# Side-chain edits in a minibinder against a DUF2442 protein

The target was a bacterial DUF2442 domain-containing protein.

Target sequence: MFLQIVDVEWGDRYRLRLWFSDGREGVADLAESVVEGVFEALQDVALFRQVRVDGELGTVQWPNGLDFAPEYLYFLAFREDGDLQEQFRQWGYLGNEVAVGGG

Starting minibinder sequence: QTLFEKHTKKFEDALKEHPDYEVVMAEARVSKSGKRYIFRAYMKRKDPNKKPRVLRIRKAVDVNSETVTFRATRDPQ

Predicted complex (target, then binder):
């Protein structure tokens, strides 16, 4: 079952408050995400805060056409939740290479 | 054949363009409004000796559109 983003609110800088289809809400900090490749355009906070949800696709989108997967944002928001670590491995955001918490 | 079936075949072909990735989840459906077709997929790298990577396709297309292009994108790590 695909995760969906129900709502989004810009918090400050590169933080987003997100409401997910499983009923959880959390904050994803995208500060490290916006330094990679095409996402560098989102470093402009004036653009970053224009994020919106496409309700049918269940994703956030920016006016420049960029988006992030709901599962990636969920990972960022809840990466410390011990009950979710196996899910994050199954989605491909965690490997088996390094002990969690090494910074 | 319907536009949905045509687009779905193109979607399936786009997934096959990534043989070094395994499809984890995939979906092709009509949106709740009935106005768009929704195509989503998650693929993860097969080789456990390489850095984990995820490719995703996410596309919504108007039901009357005769063409669609699917592009796999990578999430930041």
């Amino acid at each position: 079952m695909f995760l969906q983003i129900v709502d989004v609110e810009w918090g400050d800088r590169y933080r987003l408050r997100l409401w997910f289809s499983d009923g959880r809400e959390g904050v994803a900090d995208l500060a490290e995400s916006v330094v990679e490749g095409v996402f560098e355009a989102l470093q402009d906070v004036a653009l970053f805060r224009q994020v919106r949800v496409d309700g049918e696709l269940g994703t956030v989108q920016w006016p420049n056409g960029l988006d992030f997967a709901p599962e990636y944002l969920y990972f960022l928001a809840f990466r410390e939740d011990g009950d979710l670590q196996e899910q994050f491995r199954q989605w491909g955001y965690l490997g088996n290479e390094v002990a969690v918490g090494g910074g | 054949q319907t536009l949905f079936e045509k687009h779905t075949k193109k979607f399936e072909d786009a997934l096959k363009e990534h043989p070094d990735y395994e499809v984890v989840m995939a979906e092709a459906r009509v949106s709740k409004s009935g106005k768009r077709y929704i195509f989503r997929a998650y693929m993860k790298r097969k080789d456990p000796n390489k850095k984990p990577r995820v490719l995703r396709i996410r596309k919504a297309v108007d039901v009357n559109s005769e063409t669609v292009t699917f592009r796999a994108t990578r999430d930041p790590q």

All structures and binding effects described here were predicted by computation, not measured in a laboratory.

## The second strand and the binder's loops

The first design carried K44R and was flagged for a large predicted gain in affinity. The lysine, on the binder's second strand, had only grazed target R89 and Q90. Arginine hydrogen-bonded to the backbone of both and rested against target G92, while binder T73 and P76 picked up contacts elsewhere. A steady hold on the end of this target helix probably accounted for the gain. The design became the baseline.

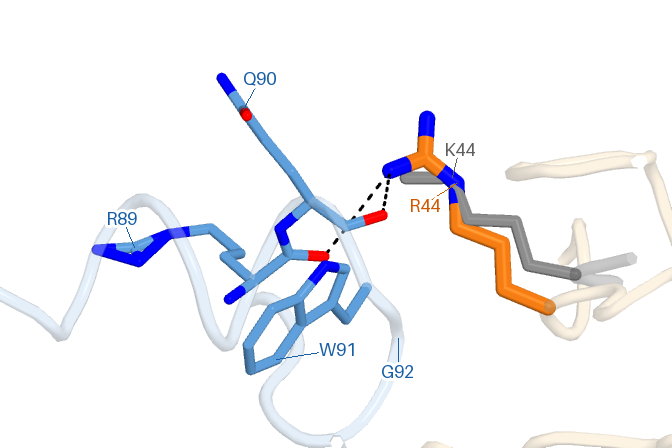
K44R beside target R89, Q90, W91 and G92, with the old side chain in gray, the new one in orange and target residues in blue. In every panel, a dashed line is a polar contact in that particular model; the description keeps to bonds found in a majority of the models.

Next came R74P, in the binder's C-terminal tail, and predicted binding worsened sharply. Neither arginine nor proline did more than brush target F39, so direct contacts did not explain the drop. Proline restricts the backbone and lacks an amide hydrogen, which may have suited the tail poorly. The edit was dropped.

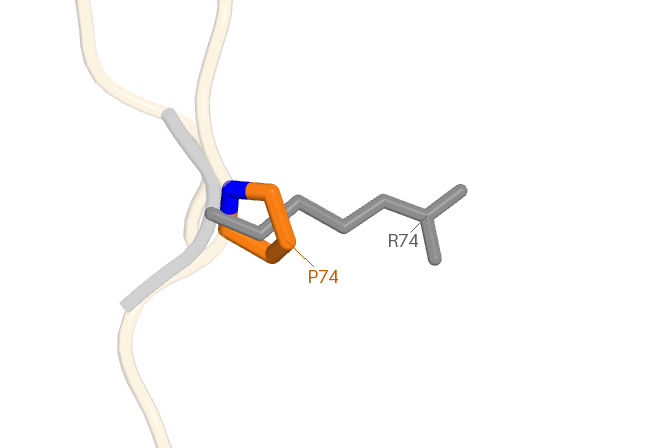
R74P, with no target residue close enough to be drawn.

When the binder took on P52K, its modelled engagement with the target was impaired. The loop proline had sat against target L94, whereas lysine found no lasting partner. The binder also shifted on the target, and its V24 came away from target W91. A flexible, charged chain was probably a poor substitute for a compact ring next to a leucine. The baseline kept P52.

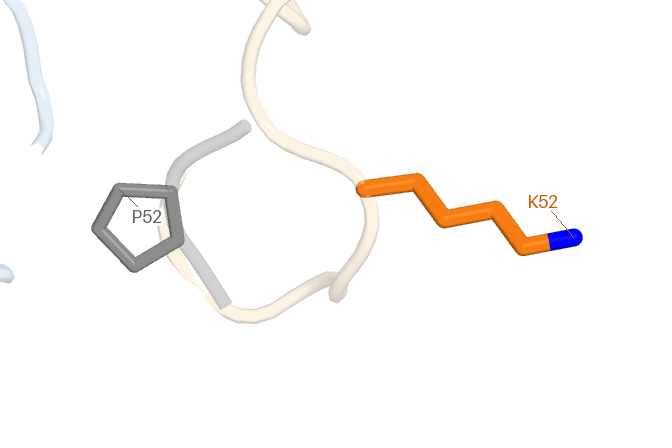
P52K, with the old binder laid onto the new pose and no target residue near enough to be drawn.

## The face of the sheet

The R29Y design, set against the baseline, was predicted to be a far weaker binder. From the first strand, arginine had donated a hydrogen bond to the backbone of target E56. Tyrosine scarcely reached that residue, the pose moved, and binder V24 and M25 lost contact with target W91 and E71, respectively. The stiff ring may have been hard to accommodate where a flexible chain had fitted. R29 stayed.

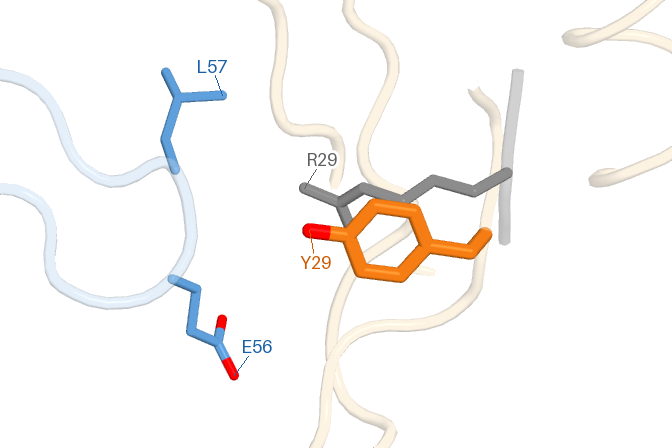
R29Y near target E56 and L57.

For Y42L, the computation gave tighter binding. Tyrosine on the second strand had lain against target F2, A69 and E71. Leucine kept E71 and exchanged the others for target W91, whose indole ring offers a good surface for an aliphatic side chain. That pairing may have driven the gain, although other contacts changed too: binder R36 formed a salt bridge with target D54, and binder R44 lost its hydrogen bond to target R89. Y42L joined K44R in the baseline.

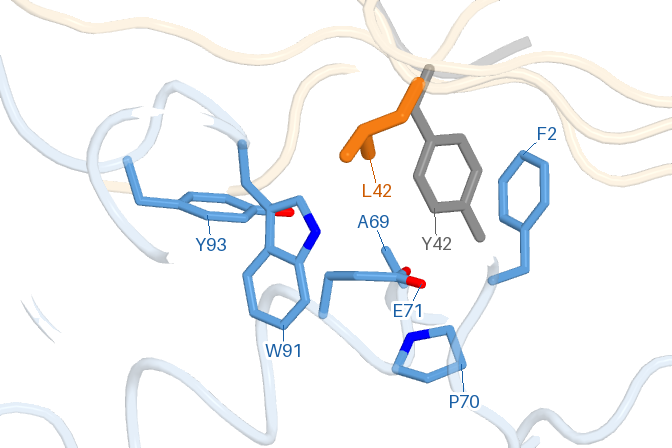
Y42L among target F2, A69, P70, E71, W91 and Y93.

## The C-terminal tail

R74P, tried on this new baseline, was flagged for a predicted loss of affinity. Here the arginine had formed a salt bridge with target E36, which proline could not replace, and the ring again only skimmed target F39. Since the edit had also hurt when there was no bridge to lose, backbone restriction seemed the likelier common cause. It was set aside again.

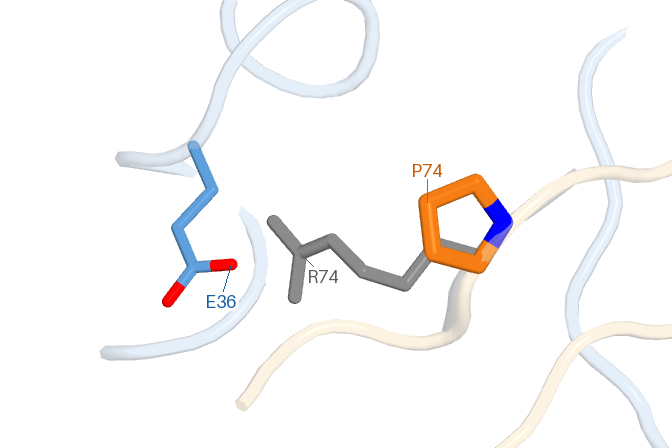
R74P beside target E36.

The next edit was D75G, and computed binding worsened. Aspartate had nestled against target Y72 and Y93 and hydrogen-bonded to Y93. Glycine, with no side chain, made only glancing contact with target E36 and F39. Losing the link to the tyrosines probably mattered, and a more flexible tail may have added to the cost. The baseline was unchanged.

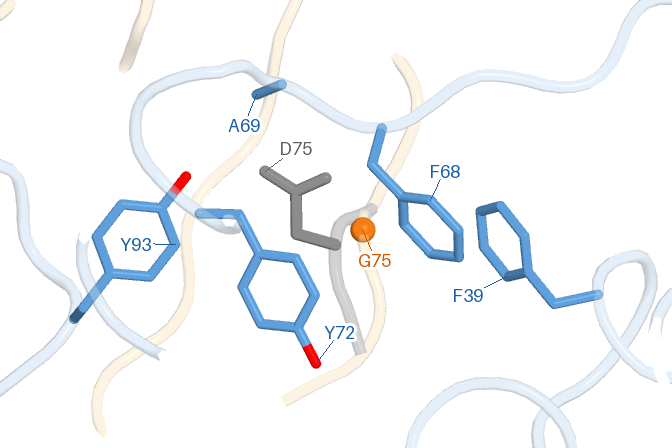
D75G with target F39, F68, A69, Y72 and Y93.

With D75P in the binder, predicted engagement was also impaired. Proline did find a surface to lie on, formed by target F68 and Y72, but it gave up both the packing and the hydrogen bond with target Y93. Nonpolar contact with nearby rings apparently could not replace that interaction, and D75 was retained.

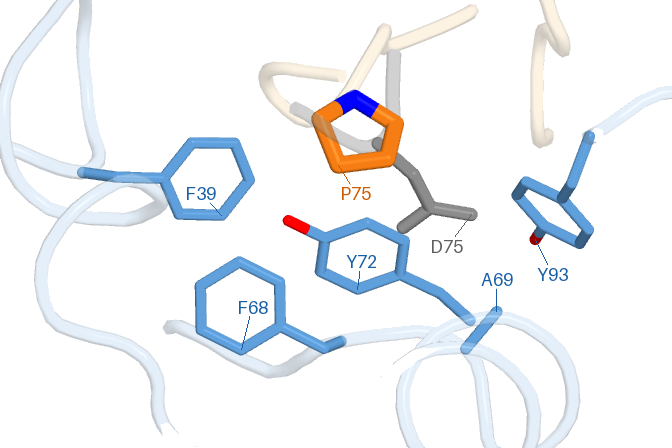
D75P with target F39, F68, A69, Y72 and Y93.

## The third strand

Compared with the baseline, the V54F design was modelled as a much weaker binder. Valine had fitted against target G92 and Y93. Phenylalanine met target W91 and G92 instead, and the binder moved, losing among other contacts the salt bridge from its R36 to target E56. The ring was probably too bulky for a spot so close to the target's backbone. The edit was not kept.

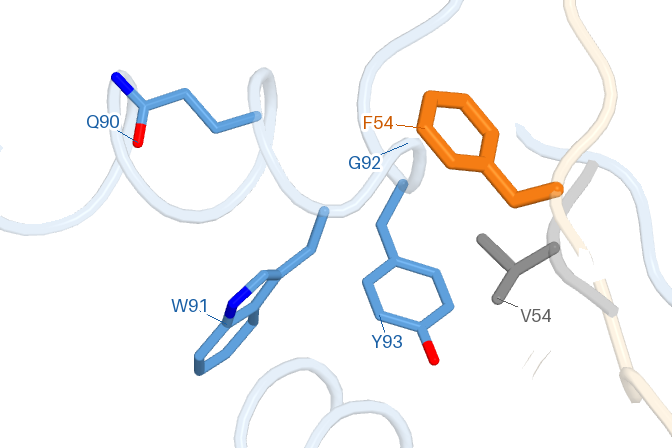
V54F against target Q90, W91, G92 and Y93.

The computed result for R56S was tighter binding. Arginine had been well connected, packing along target D67, F68 and A69 and making both a salt bridge and a backbone hydrogen bond with D67. Serine hardly reached target A69, so its own contacts did not explain the gain.

Elsewhere, binder M25 gained contact with target W91, while binder R40 met target P70 and hydrogen-bonded to the backbone of target L3. Removing a long cation from the neighbourhood of binder R40 and R58 may have eased crowding or charge repulsion. R56S was carried forward with K44R and Y42L.

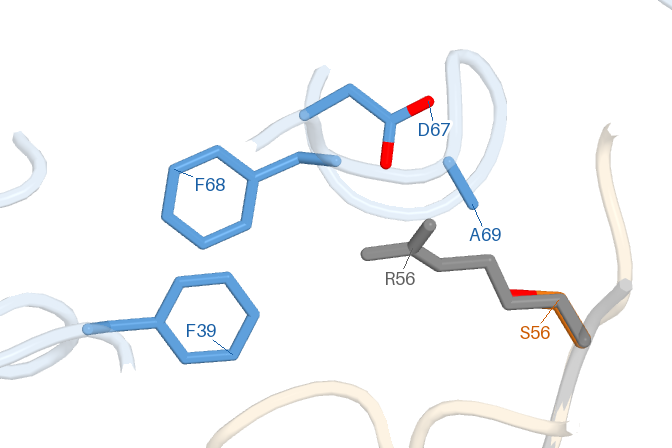
R56S near target F39, D67, F68 and A69.

## Around target E56, L57 and W91

The binder edit S33K registered as making little difference to predicted affinity. The loop serine had been only marginally in touch with target E56, and lysine made no persistent contact. Placing a positive charge near a glutamate was not enough to produce a salt bridge. The baseline kept its serine.

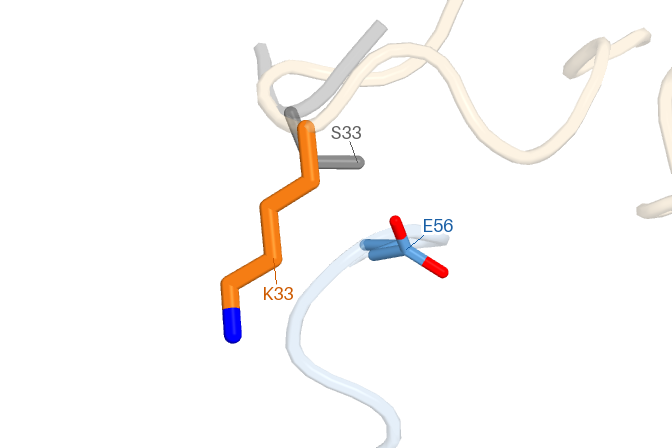
Binder S33K near target E56.

Then came L42M, on the second strand, and predicted binding held. Methionine preserved leucine's contacts with target E71 and W91 and extended to target Y93. The added contact brought no clear benefit, suggesting that either aliphatic side chain filled the space adequately. Leucine remained in the baseline.

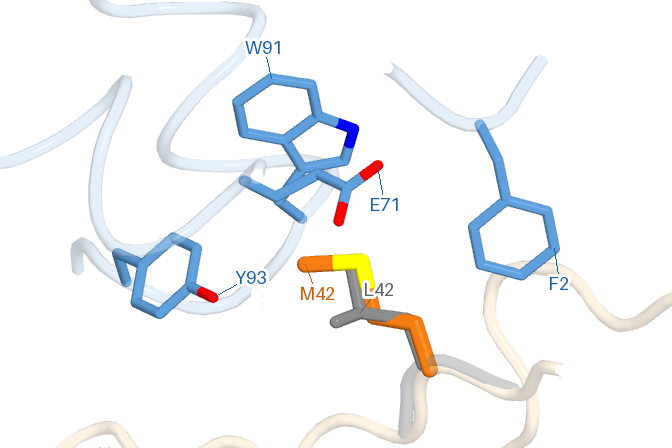
L42M among target F2, E71, W91 and Y93.

When the binder took on A60G, its modelled engagement was preserved. Both residues at this third-strand position lay just at the edge of contact with target L57, so the methyl group was probably contributing little in this baseline. The edit was not carried forward.

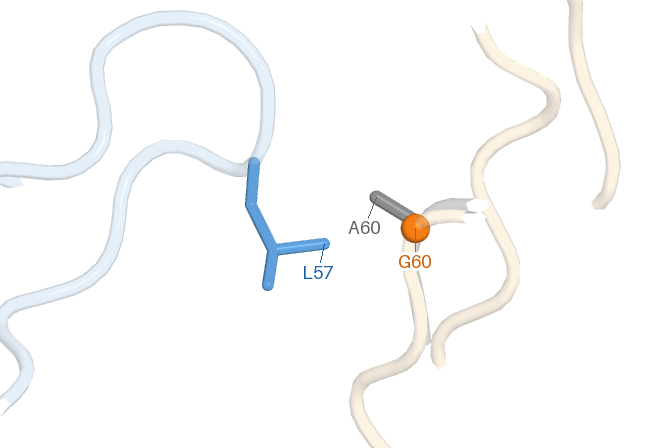
A60G beside target L57.

Set against the baseline, the V24N design was a weaker binder in the prediction. Valine on the first strand had leaned on target W91. Asparagine traded that for a hydrogen bond to the backbone of target Q90, and binder R44 also lost its contact with W91. Nonpolar cover for the tryptophan seemed to be worth more than the new polar bond, and V24 stayed.

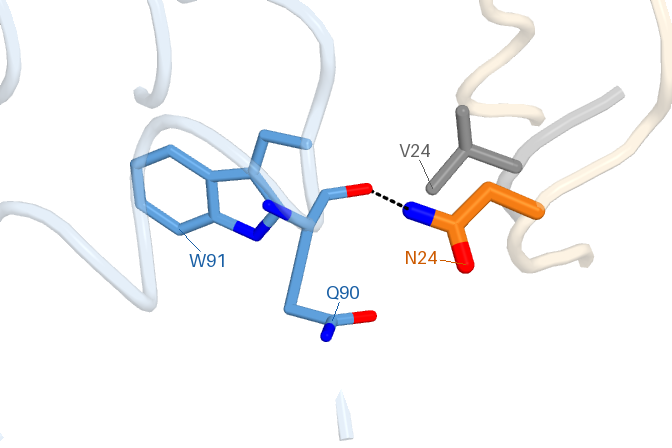
V24N beside target Q90 and W91.

Computed binding for R44K, which restored the starting residue, was essentially unaltered. Lysine lacked arginine's hydrogen bond to the backbone of target Q90, but it now lay against target W91 and G92, as it had not in the starting design. This suggested that steady contact with the segment mattered more than the hydrogen bond, and that with Y42L and R56S present either residue could supply it. The baseline kept R44.

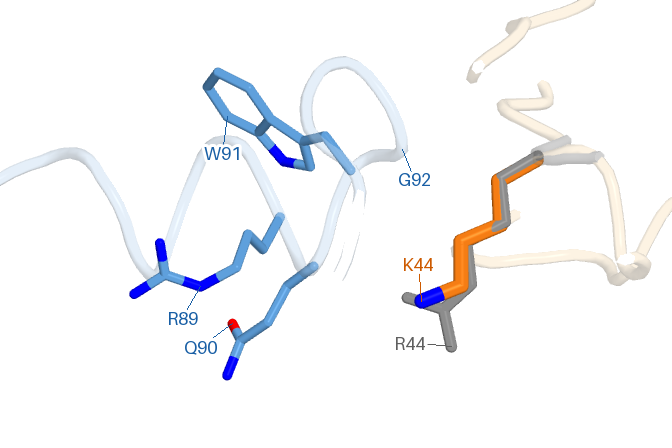
R44K with target R89, Q90, W91 and G92.

S31R came up as roughly neutral for predicted affinity. The loop serine had touched target E56 and hydrogen-bonded to it, and arginine kept the contact while forming a salt bridge. Meanwhile binder R40 lost its links to target L3, P70 and E71. The changes may have cancelled out, or each may have counted for little. S31 was retained.

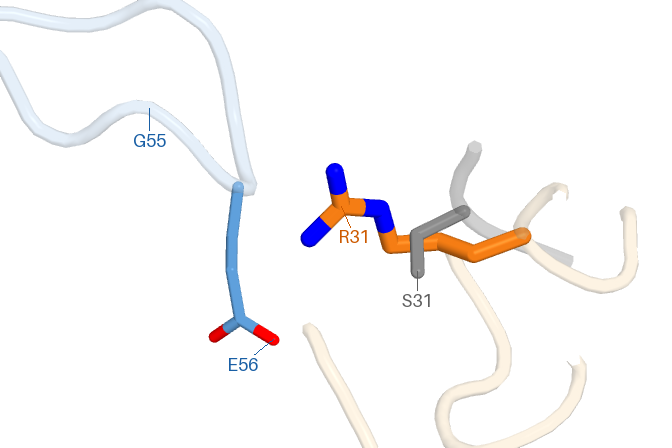
S31R beside target G55 and E56.

The following design carried K59Y, on the third strand, and modelled binding worsened. Lysine had only grazed target L57 and tyrosine had no stable partner, so the position's own contacts offered little explanation. The effect may have been indirect, since the adjacent binder R58 came away from target T59 and F68, and binder D75 lost its packing against target Y93. The edit was dropped.

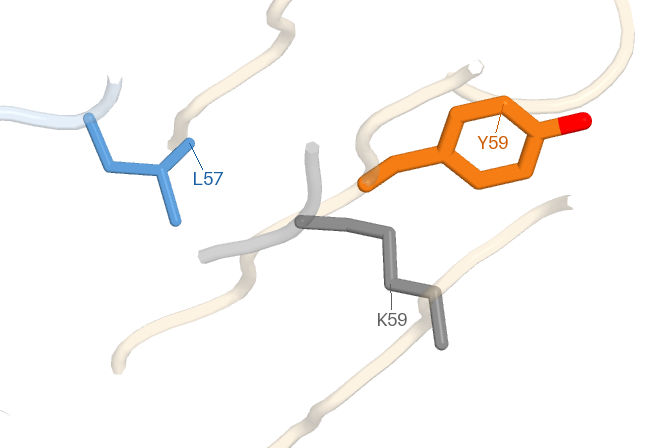
K59Y near target L57.

## The tail beside target Y72 and Y93

With D75H, the binder's expected engagement was impaired. Histidine settled among the aromatic rings of target F39, F68 and Y72 but did not keep aspartate's packing or hydrogen bond with target Y93. Binder P76 also lost touch with target S33. As with proline, other aromatic contacts apparently did not make up for Y93, and the baseline stood.

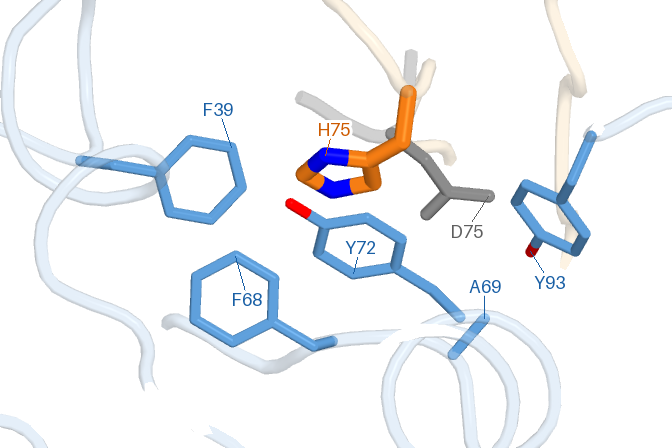
D75H with target F39, F68, A69, Y72 and Y93.

The D75E design was likewise predicted to bind more weakly than the baseline. Glutamate has the same charge as aspartate and just one more methylene, yet it left target Y72 and Y93 and only brushed target E36. The backbone of binder P76 also lost its hydrogen bond to target Y72. The position seemed to depend on the placement of the carboxylate, with charge alone being insufficient. The edit was not kept.

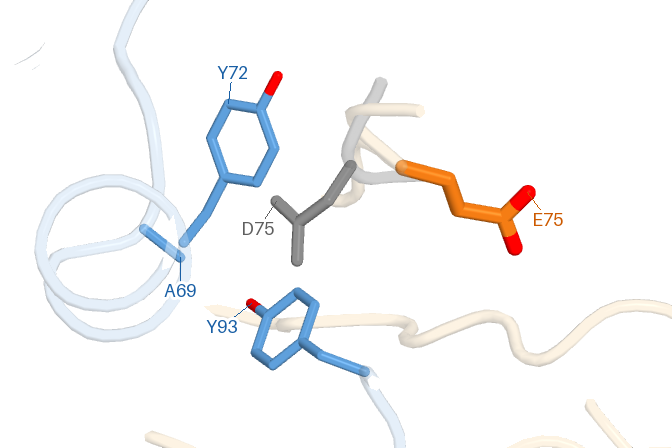
D75E near target A69, Y72 and Y93.

## The whole interface

The best design combined K44R, Y42L and R56S. Its predicted binding was far better than that of the starting design, and its interface was modelled with confidence.

Final minibinder sequence: QTLFEKHTKKFEDALKEHPDYEVVMAEARVSKSGKRYIFRALMRRKDPNKKPRVLSIRKAVDVNSETVTFRATRDPQ

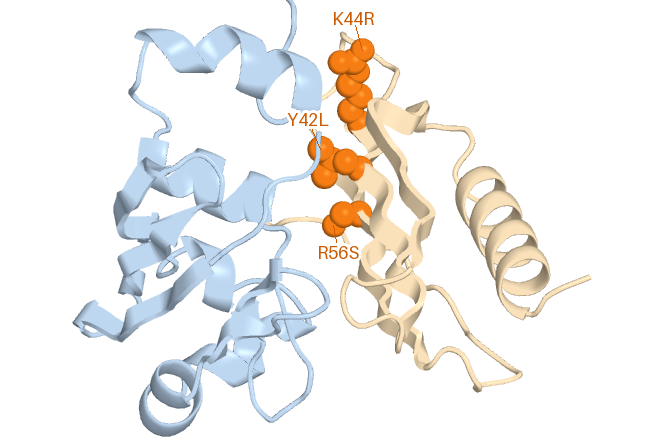
The final complex, with the target in pale blue, the binder in pale orange and the side chains that differ from the start as orange spheres.

The predictions favored a binder that met the target's W91 to L94 stretch with modestly sized nonpolar side chains. Binder V24 and a leucine or methionine at 42 covered target W91, binder V54 fitted against target G92 and Y93, and binder P52 lay on target L94. A long basic residue at binder position 44 completed this patch. Arginine was much better in the starting design, although lysine served about equally well in the final one.

In the binder's tail, the predictions favored aspartate at 75, the only residue tried there that held on to target Y93, with R74 beside it pairing with target E36. Across the binder's sheet they favored small serine over arginine at 56, while R40 and R58 supplied salt bridges to target E71 and D67. Those two arginines, along with binder M25 and P76, made broad contacts but were never edited, so their importance could only be inferred. Binder positions 31, 33 and 60 tolerated the edits tried without benefiting.

The changes to avoid in the binder, by these predictions, were aromatic rings at 29, 54 and 59, a polar or charged replacement at 24 or 52, proline at 74 and loss of the aspartate at 75. A new hydrogen bond or salt bridge was no guarantee of better predicted binding, and the better designs kept a close fit around target W91 and Y93.